A minibinder against TsaE, replacement by replacement

The surface we are looking at is a patch of helices and loops where nonpolar side chains lie beside acidic ones. It belongs to TsaE, a tRNA threonylcarbamoyladenosine biosynthesis protein from a Hydrogenedentes bacterium, and an 87-residue minibinder covers it. Every structure and every effect on binding here comes from computation, and none from experiment.

Here is the target: MSAATIQIQTSSPDETEALGEVLAAFIPSGTVVALYGNLAAGKTCLVHGFAKAFKVQEPVSSPTFTIVNEYHGTETLYHIDLYRLTTLGEIYDIGCEEYIDTPPGICLIEWAERAEVVLPASRVTIRMEHKGEDLRSITINTEAPLDEGWQEALQERFTQET

And here is the starting binder: SLRNFAGTELNQEILVYHELFFEKYQRYEHRIRRNPRLMELLEEVKEYYRRLQRGLYENEEDYQRDVADAMEVQREFRKLAKRVLRI

Predicted complex (target, then binder):
């Protein structure tokens, strides 16, 4: 399997959302997207971009307390926030495997490191780092197949870090 | 020389996760026994569970690979069980 990695710098919440919107267009149904980064990193901005790409009409917000939100658009988005969970037993108790084995849509997991050992190897990994003010460094690594042309689309729109 | 991962907090969580897997599917044991592929996968999950209980590996990379493989077998089992057992 070919793995691919791209590193992008964004300079505003709007740009981070746009990155999510462009990337989402290349992600097929059944894909798990694992989001890593601290509270200030802007993970939910990326989720807004995904929702926009799939024409979701519901309000999008981090499901820190509900754990799982489900948004309906041209694809179904399962938005999971594991921040409050501390054990694999808790992750099991919420039925997390239903969303990560074969999601009937796209599964976006915030605080994915909480479930690292149970995540599928074939996944998209997005790591976000806060670089001060509105600057973000966003590393996208994929072990899952994406639609052709995703790297070129991102490179044309966004500043790639070296 | 082997390193012992059995007592680590992570390994204890992984063992609990396996025990929950076994508890979930215990009620379907009769139906699982009649499906050769499900039985094969279940025996693999059990073998990984026993290896993780022993927790002896040459290094952390070998341990993490075994954990990853164990979880993939569980995932394969769950996918097939969903179709065959209609759950």

The binder's first helix lies along the target's T87, L88 and Y92, while its fourth faces V117, V118 and D101. Each design is made from the best so far, which we call the parent sequence, and is compared with it.

When you put E to P at position 9 and K to I at position 79 into the binder, predicted affinity rises. Position 9 makes no lasting contact either way. On the fourth helix, K79 rests against the target's D101, and isoleucine keeps that contact while adding T102. A branched nonpolar side chain may suit this spot, though we cannot separate the two replacements. Both go into the parent sequence.

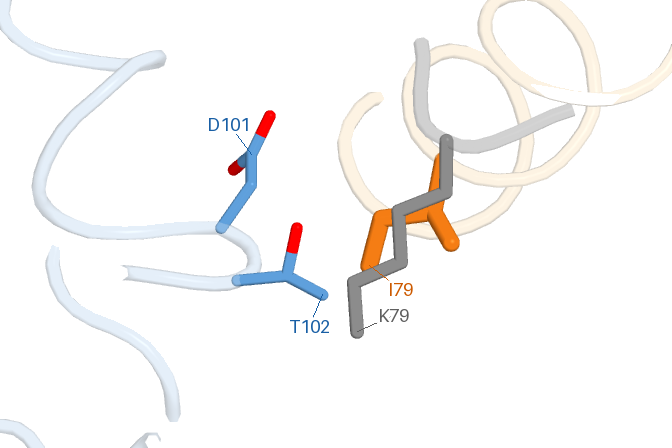
K to I at position 79 beside the target's D101 and T102, with the old side chain gray, the new one orange and target residues blue. Dashes in these pictures mark polar contacts in a single prediction; some don't hold up in repeat predictions, and the text doesn't count them.

Owing to L to E at position 20 and R to P at position 75, the modelled complex weakens sharply. No reliable placement is found for the binder. In the parent, L20 lies against the target's Y92, and R75 forms a salt bridge with D101 and touches P120. Proline gives up that charge and, lacking a backbone NH, probably disturbs the fourth helix too. We keep the parent.

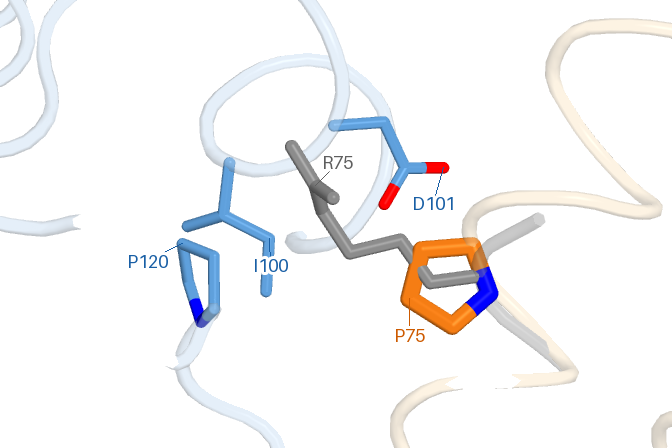
R to P at position 75, overlaid on the earlier pose, near the target's I100, D101 and P120.

The next change, E to P at position 13 with I to E at position 79, seems to hurt predicted binding badly. Again the binder's position is uncertain. Its E13 normally rests on the target's T87 and L88 and hydrogen-bonds to the L88 backbone, which a proline side chain cannot do. Glutamate at 79 would also bring a negative charge up to the target's D101. Neither is kept.

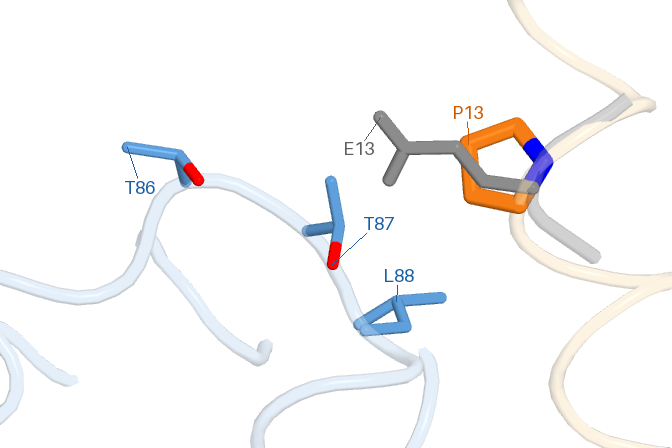
E to P at position 13 beside the target's T86, T87 and L88.

For E to A at position 13 and R to E at position 75, the computed verdict is much weaker binding. There is no trustworthy structure to inspect, so we reason from the parent. Alanine has no polar group to offer the target's L88 backbone, and the reversed charge at 75 would turn attraction to D101 into repulsion. The parent stands.

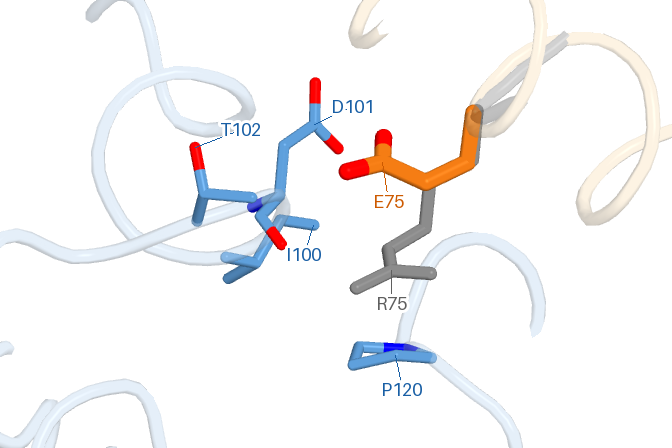
R to E at position 75, overlaid on the earlier pose, near the target's I100, D101, T102 and P120.

With E to A at position 13, M to Q at position 71 and K to R at position 82, the predicted effect is strongly unfavorable. A13 only grazes the target's L88, and the hydrogen bond is gone. Glutamine at 71 bonds to the target's V117 backbone but loses methionine's contact with V118. The salt bridge from position 82 moves from the target's E98 to D101, while the binder's R75 loses its own bridge to D101. The new contacts apparently fail to repay these losses, and we discard the design.

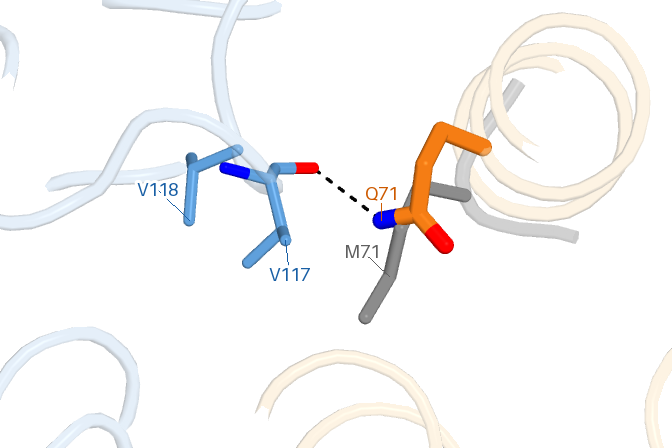
M to Q at position 71 beside the target's V117 and V118.

Put in E to I at position 13 and K to H at position 82, and predicted affinity falls steeply. The model cannot seat the binder with confidence. Isoleucine is nonpolar like the target's L88, but cannot hydrogen-bond to its backbone. Histidine, shorter than lysine and mostly neutral, is a poor substitute in the salt bridge to the target's E98. Either could matter, and the parent stays.

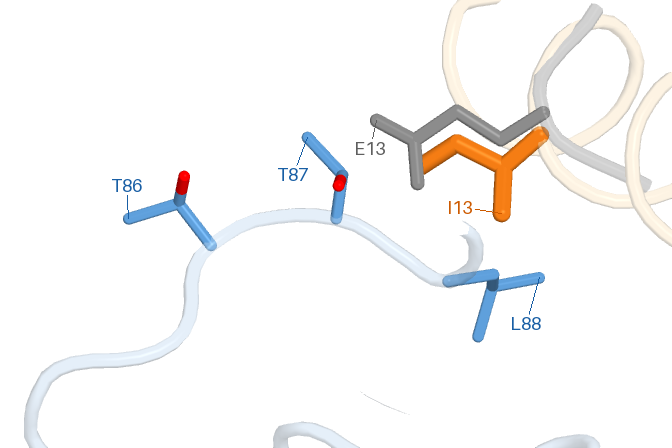
E to I at position 13, overlaid on the earlier pose, near the target's T86, T87 and L88.

With E to F at position 72 and R to Y at position 75, the computed complex weakens greatly. Its arrangement is unresolved. In the parent, E72 hydrogen-bonds to the backbone of the target's A121, and R75 pairs with D101. Two bulky rings on neighboring turns of the fourth helix would likely forfeit both the bond and the charge pair. We leave them behind.

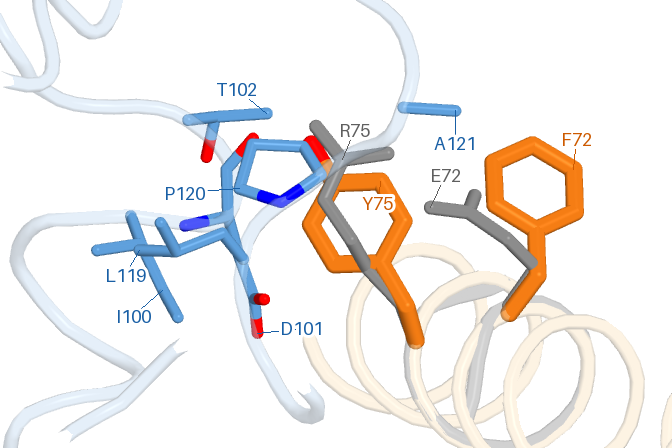
R to Y at position 75 and E to F at position 72, overlaid on the earlier pose, near the target's D101, P120 and A121.

Combining E to P at position 13, L to Q at position 20 and R to Y at position 75 appears very damaging to predicted binding. No dependable pose emerges. The design alters the binder's contacts with the target's L88, Y92 and D101 all at once, and puts a proline in the first helix, so we cannot single out a cause. The parent is unchanged.

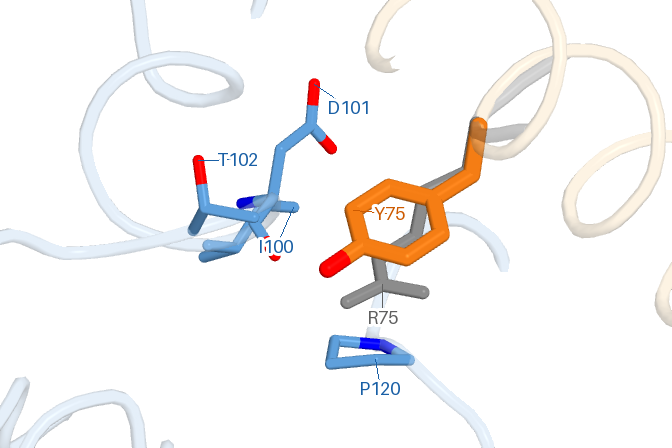
R to Y at position 75, overlaid on the earlier pose, near the target's I100, D101, T102 and P120.

The computed verdict on R to Y at position 3 and E to Q at position 13 is that they help binding. Position 3 sits in a loop, with no stable target contact before or after. Q13 keeps the contacts glutamate had with the target's T87 and L88, backbone hydrogen bond included. It offers the same reach without the charge, which may be welcome near an acidic surface. Meanwhile the binder's R75 trades a bond to the target's D101 backbone for bonds to the V118 and L119 backbones. The pair shares the credit and joins the parent sequence.

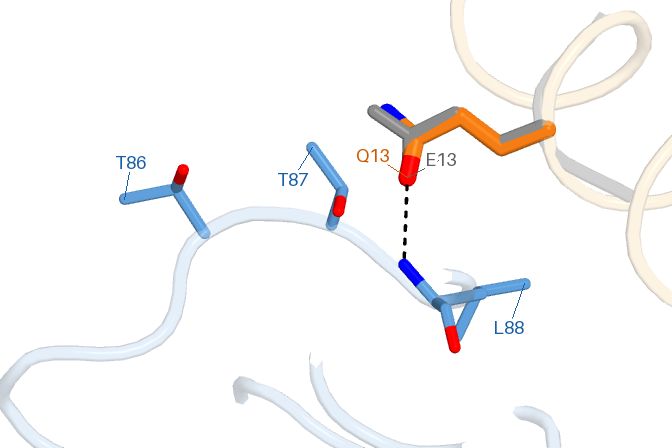
E to Q at position 13 beside the target's T86, T87 and L88.

For I to V at position 14 and F to K at position 21, the predicted effect is heavily unfavorable. The binder has no convincing placement. The parent's contacts do not explain this, since I14 only brushes the target's L88 and F21 has no persistent partner there. Perhaps losing nonpolar bulk unsettles the binder's first helix. We keep neither.

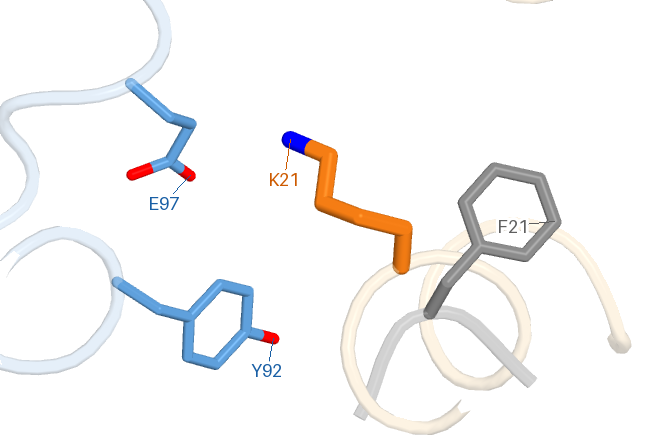
F to K at position 21 near the target's Y92 and E97.

When you make M to I at position 71, R to S at position 75 and R to K at position 78, predicted affinity drops a long way. I71 keeps the target's V118 but loses V117. K78 still bridges to the target's D101 but lets go of E97. Serine at 75 hydrogen-bonds to D101, yet lacks arginine's salt bridge, its contact with P120 and its bonds to the V118 and L119 backbones. That looks like the largest loss, although it is not isolated. The parent remains.

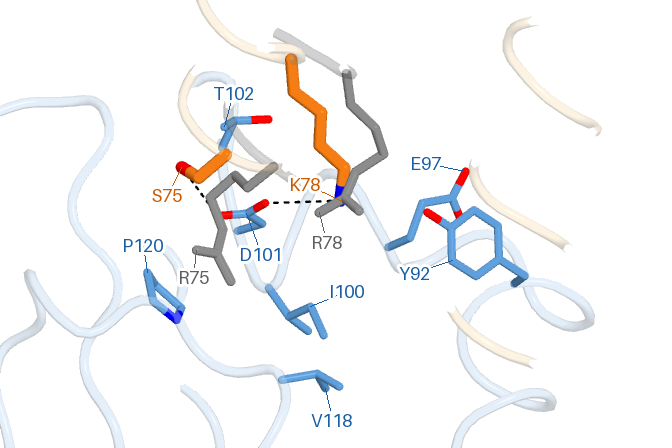
R to S at position 75 and R to K at position 78 near the target's E97, D101, V118 and P120.

Owing to Y to E at position 17, L to F at position 20 and K to E at position 82, the modelled complex is far weaker. Its geometry is too uncertain to read. The parent's Y17 lies against the target's L88, Y92 and V118 and hydrogen-bonds to E97, so glutamate would put a charge among nonpolar groups. Another would face the target's E98 from position 82. Whether phenylalanine at 20 suits the target's Y92 remains open, and the design is dropped.

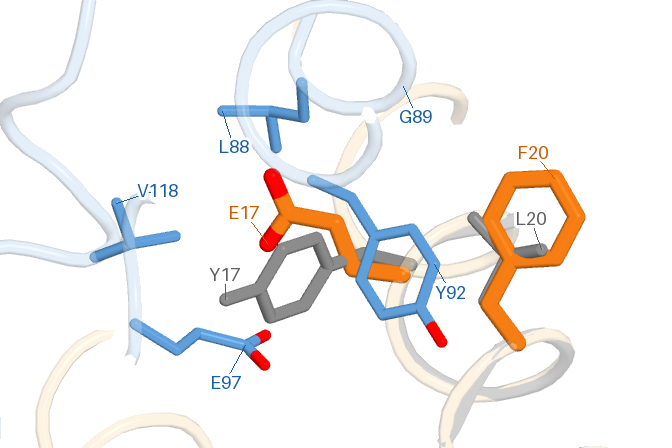
Y to E at position 17 and L to F at position 20, overlaid on the earlier pose, near the target's L88, Y92, E97 and V118.

Changing Q to M at position 13, R to N at position 78 and K to Y at position 82 seems to hurt predicted binding severely. The model settles on no credible pose. Methionine has the length for the target's T87 and L88 but is a poor hydrogen-bond partner. The other replacements remove positive charges that pair with the target's E97, D101 and E98. We stay with the parent.

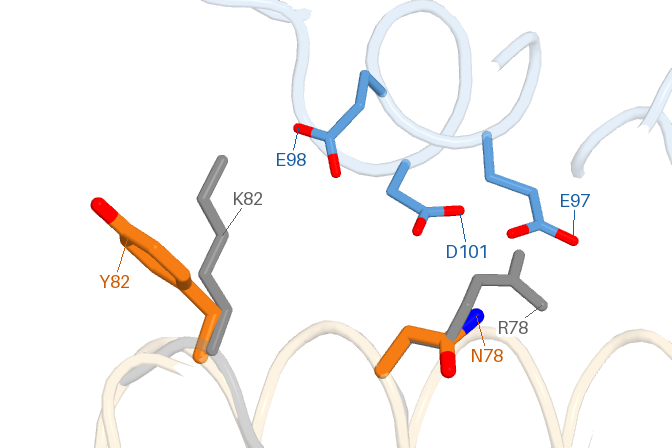
K to Y at position 82 and R to N at position 78, overlaid on the earlier pose, near the target's E97, E98 and D101.

Taken together, L to K at position 20, R to A at position 34 and R to K at position 78 are predicted to help binding. Lysine at 20 still lies against the target's Y92, as leucine did, and adds a salt bridge to D93. Its hydrocarbon stem and charged tip plausibly suit a ring with an acid next door. K78 gives up the target's E97, keeps D101 and gains a hydrogen bond to Y92. Position 34, on the second helix, has no lasting target contact. The binder's L10 and I14 also now meet the target's V117, and its Y17 reaches I91. All three replacements enter the parent sequence.

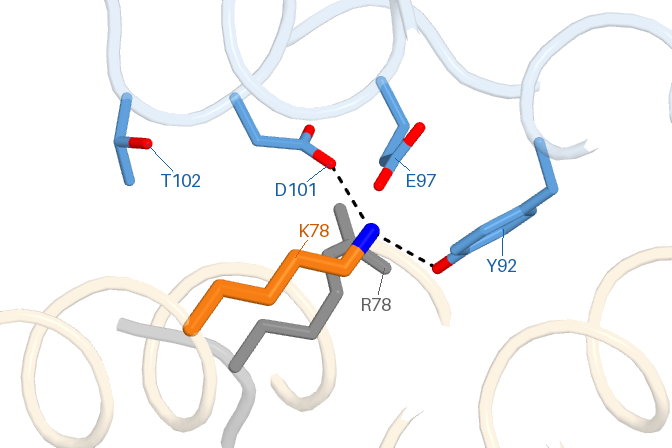
R to K at position 78 among the target's Y92, E97, D101 and T102.

For I to V at position 14 and E to A at position 76, the predicted effect is essentially nil. The shorter valine loses touch with the target's V117, and position 76 has no steady partner either way. That contact with V117 seems dispensable here, which casts suspicion on position 21 in the earlier design containing V14. The parent is retained.

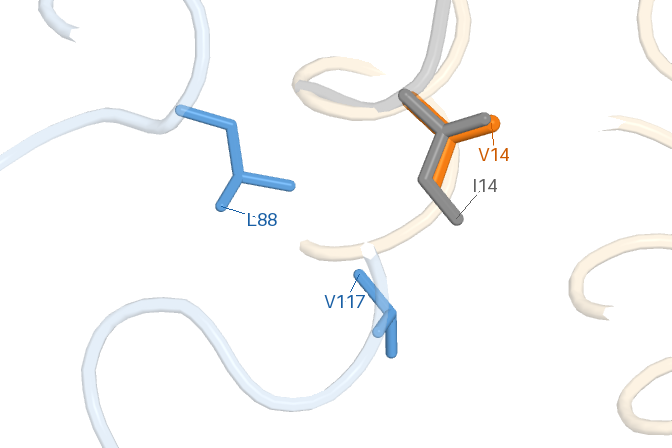
I to V at position 14 near the target's L88 and V117.

Put in I to V at position 14, K to L at position 20 and K to R at position 78, and predicted affinity falls. V14 leaves the target's V117 and just skims L88. L20 keeps the target's Y92 but loses the D93 salt bridge, and R78 returns to E97 without lysine's bond to Y92. Since valine was just tolerated, the two lysines probably matter, singly or together. We keep the parent.

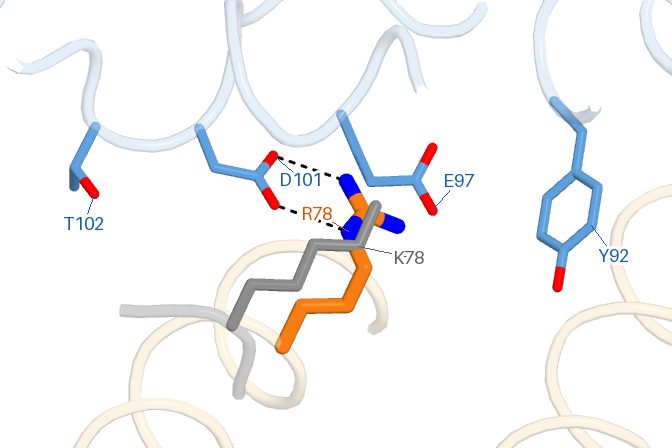
K to R at position 78 among the target's Y92, E97, D101 and T102.

With F to K at position 21 and K to R at position 46, the computed complex weakens markedly. Position 46, on the third helix, makes no steady target contact. F21 touches the target's Y92 in this parent, and lysine keeps that contact while adding salt bridges to E97 and D101. Yet the binder's K24, Q74 and K78 all lose interactions with Y92. Both designs with K21 fare badly, suggesting that the phenylalanine ring supports the binder's packing in a way extra salt bridges cannot replace. This design is set aside.

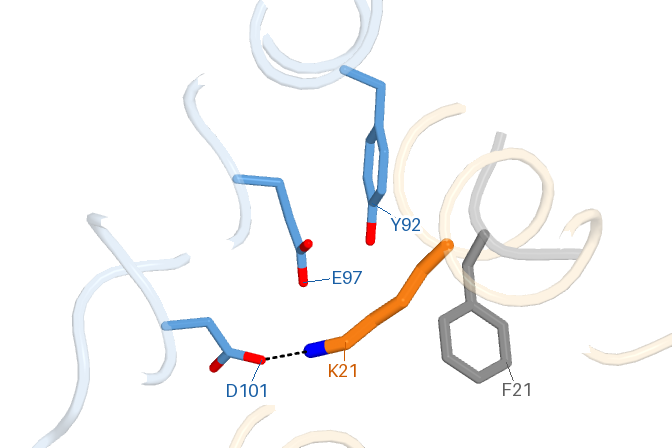
F to K at position 21 near the target's Y92, E97 and D101.

The best design overall is therefore the parent sequence carrying Y3, P9, Q13, K20, A34, K78 and I79. It has a confidently modelled interface and is predicted to bind far better than the start.

Its sequence is: SLYNFAGTPLNQQILVYHEKFFEKYQRYEHRIRANPRLMELLEEVKEYYRRLQRGLYENEEDYQRDVADAMEVQREFKILAKRVLRI

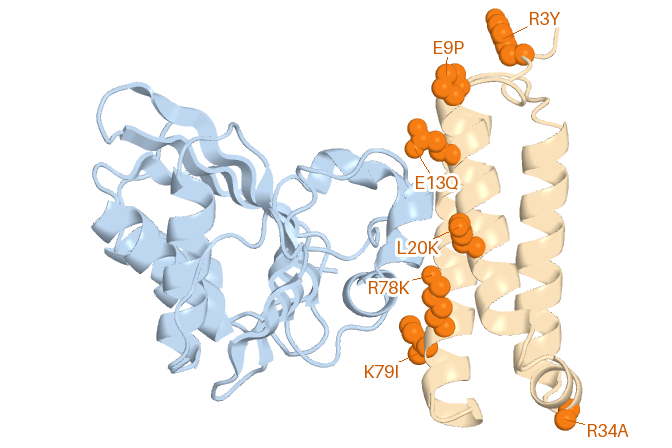
The final complex, with the target pale blue, the binder pale orange and side chains that differ from the start as orange spheres.

So what does this target want? Because replacements came in groups, our answers are inferences. On the binder's first helix, the predictions favor a long polar side chain at 13, such as glutamine, to reach the target's L88 backbone. They favor tyrosine at 17 against the target's L88, I91, Y92 and V118, phenylalanine at 21, and lysine at 20 to span Y92 and D93.

On the fourth helix, they favor arginine at 75 and lysine at 78 for the target's D101, with methionine at 71 against V118 and isoleucine at 79 against T102. Every design that replaces R75 does much worse. The predictions argue against prolines within these helical contacts, short or nonpolar side chains at 13, and acids facing the target's acids. Positive charge is favored in particular places, and not at the expense of the ring at 21.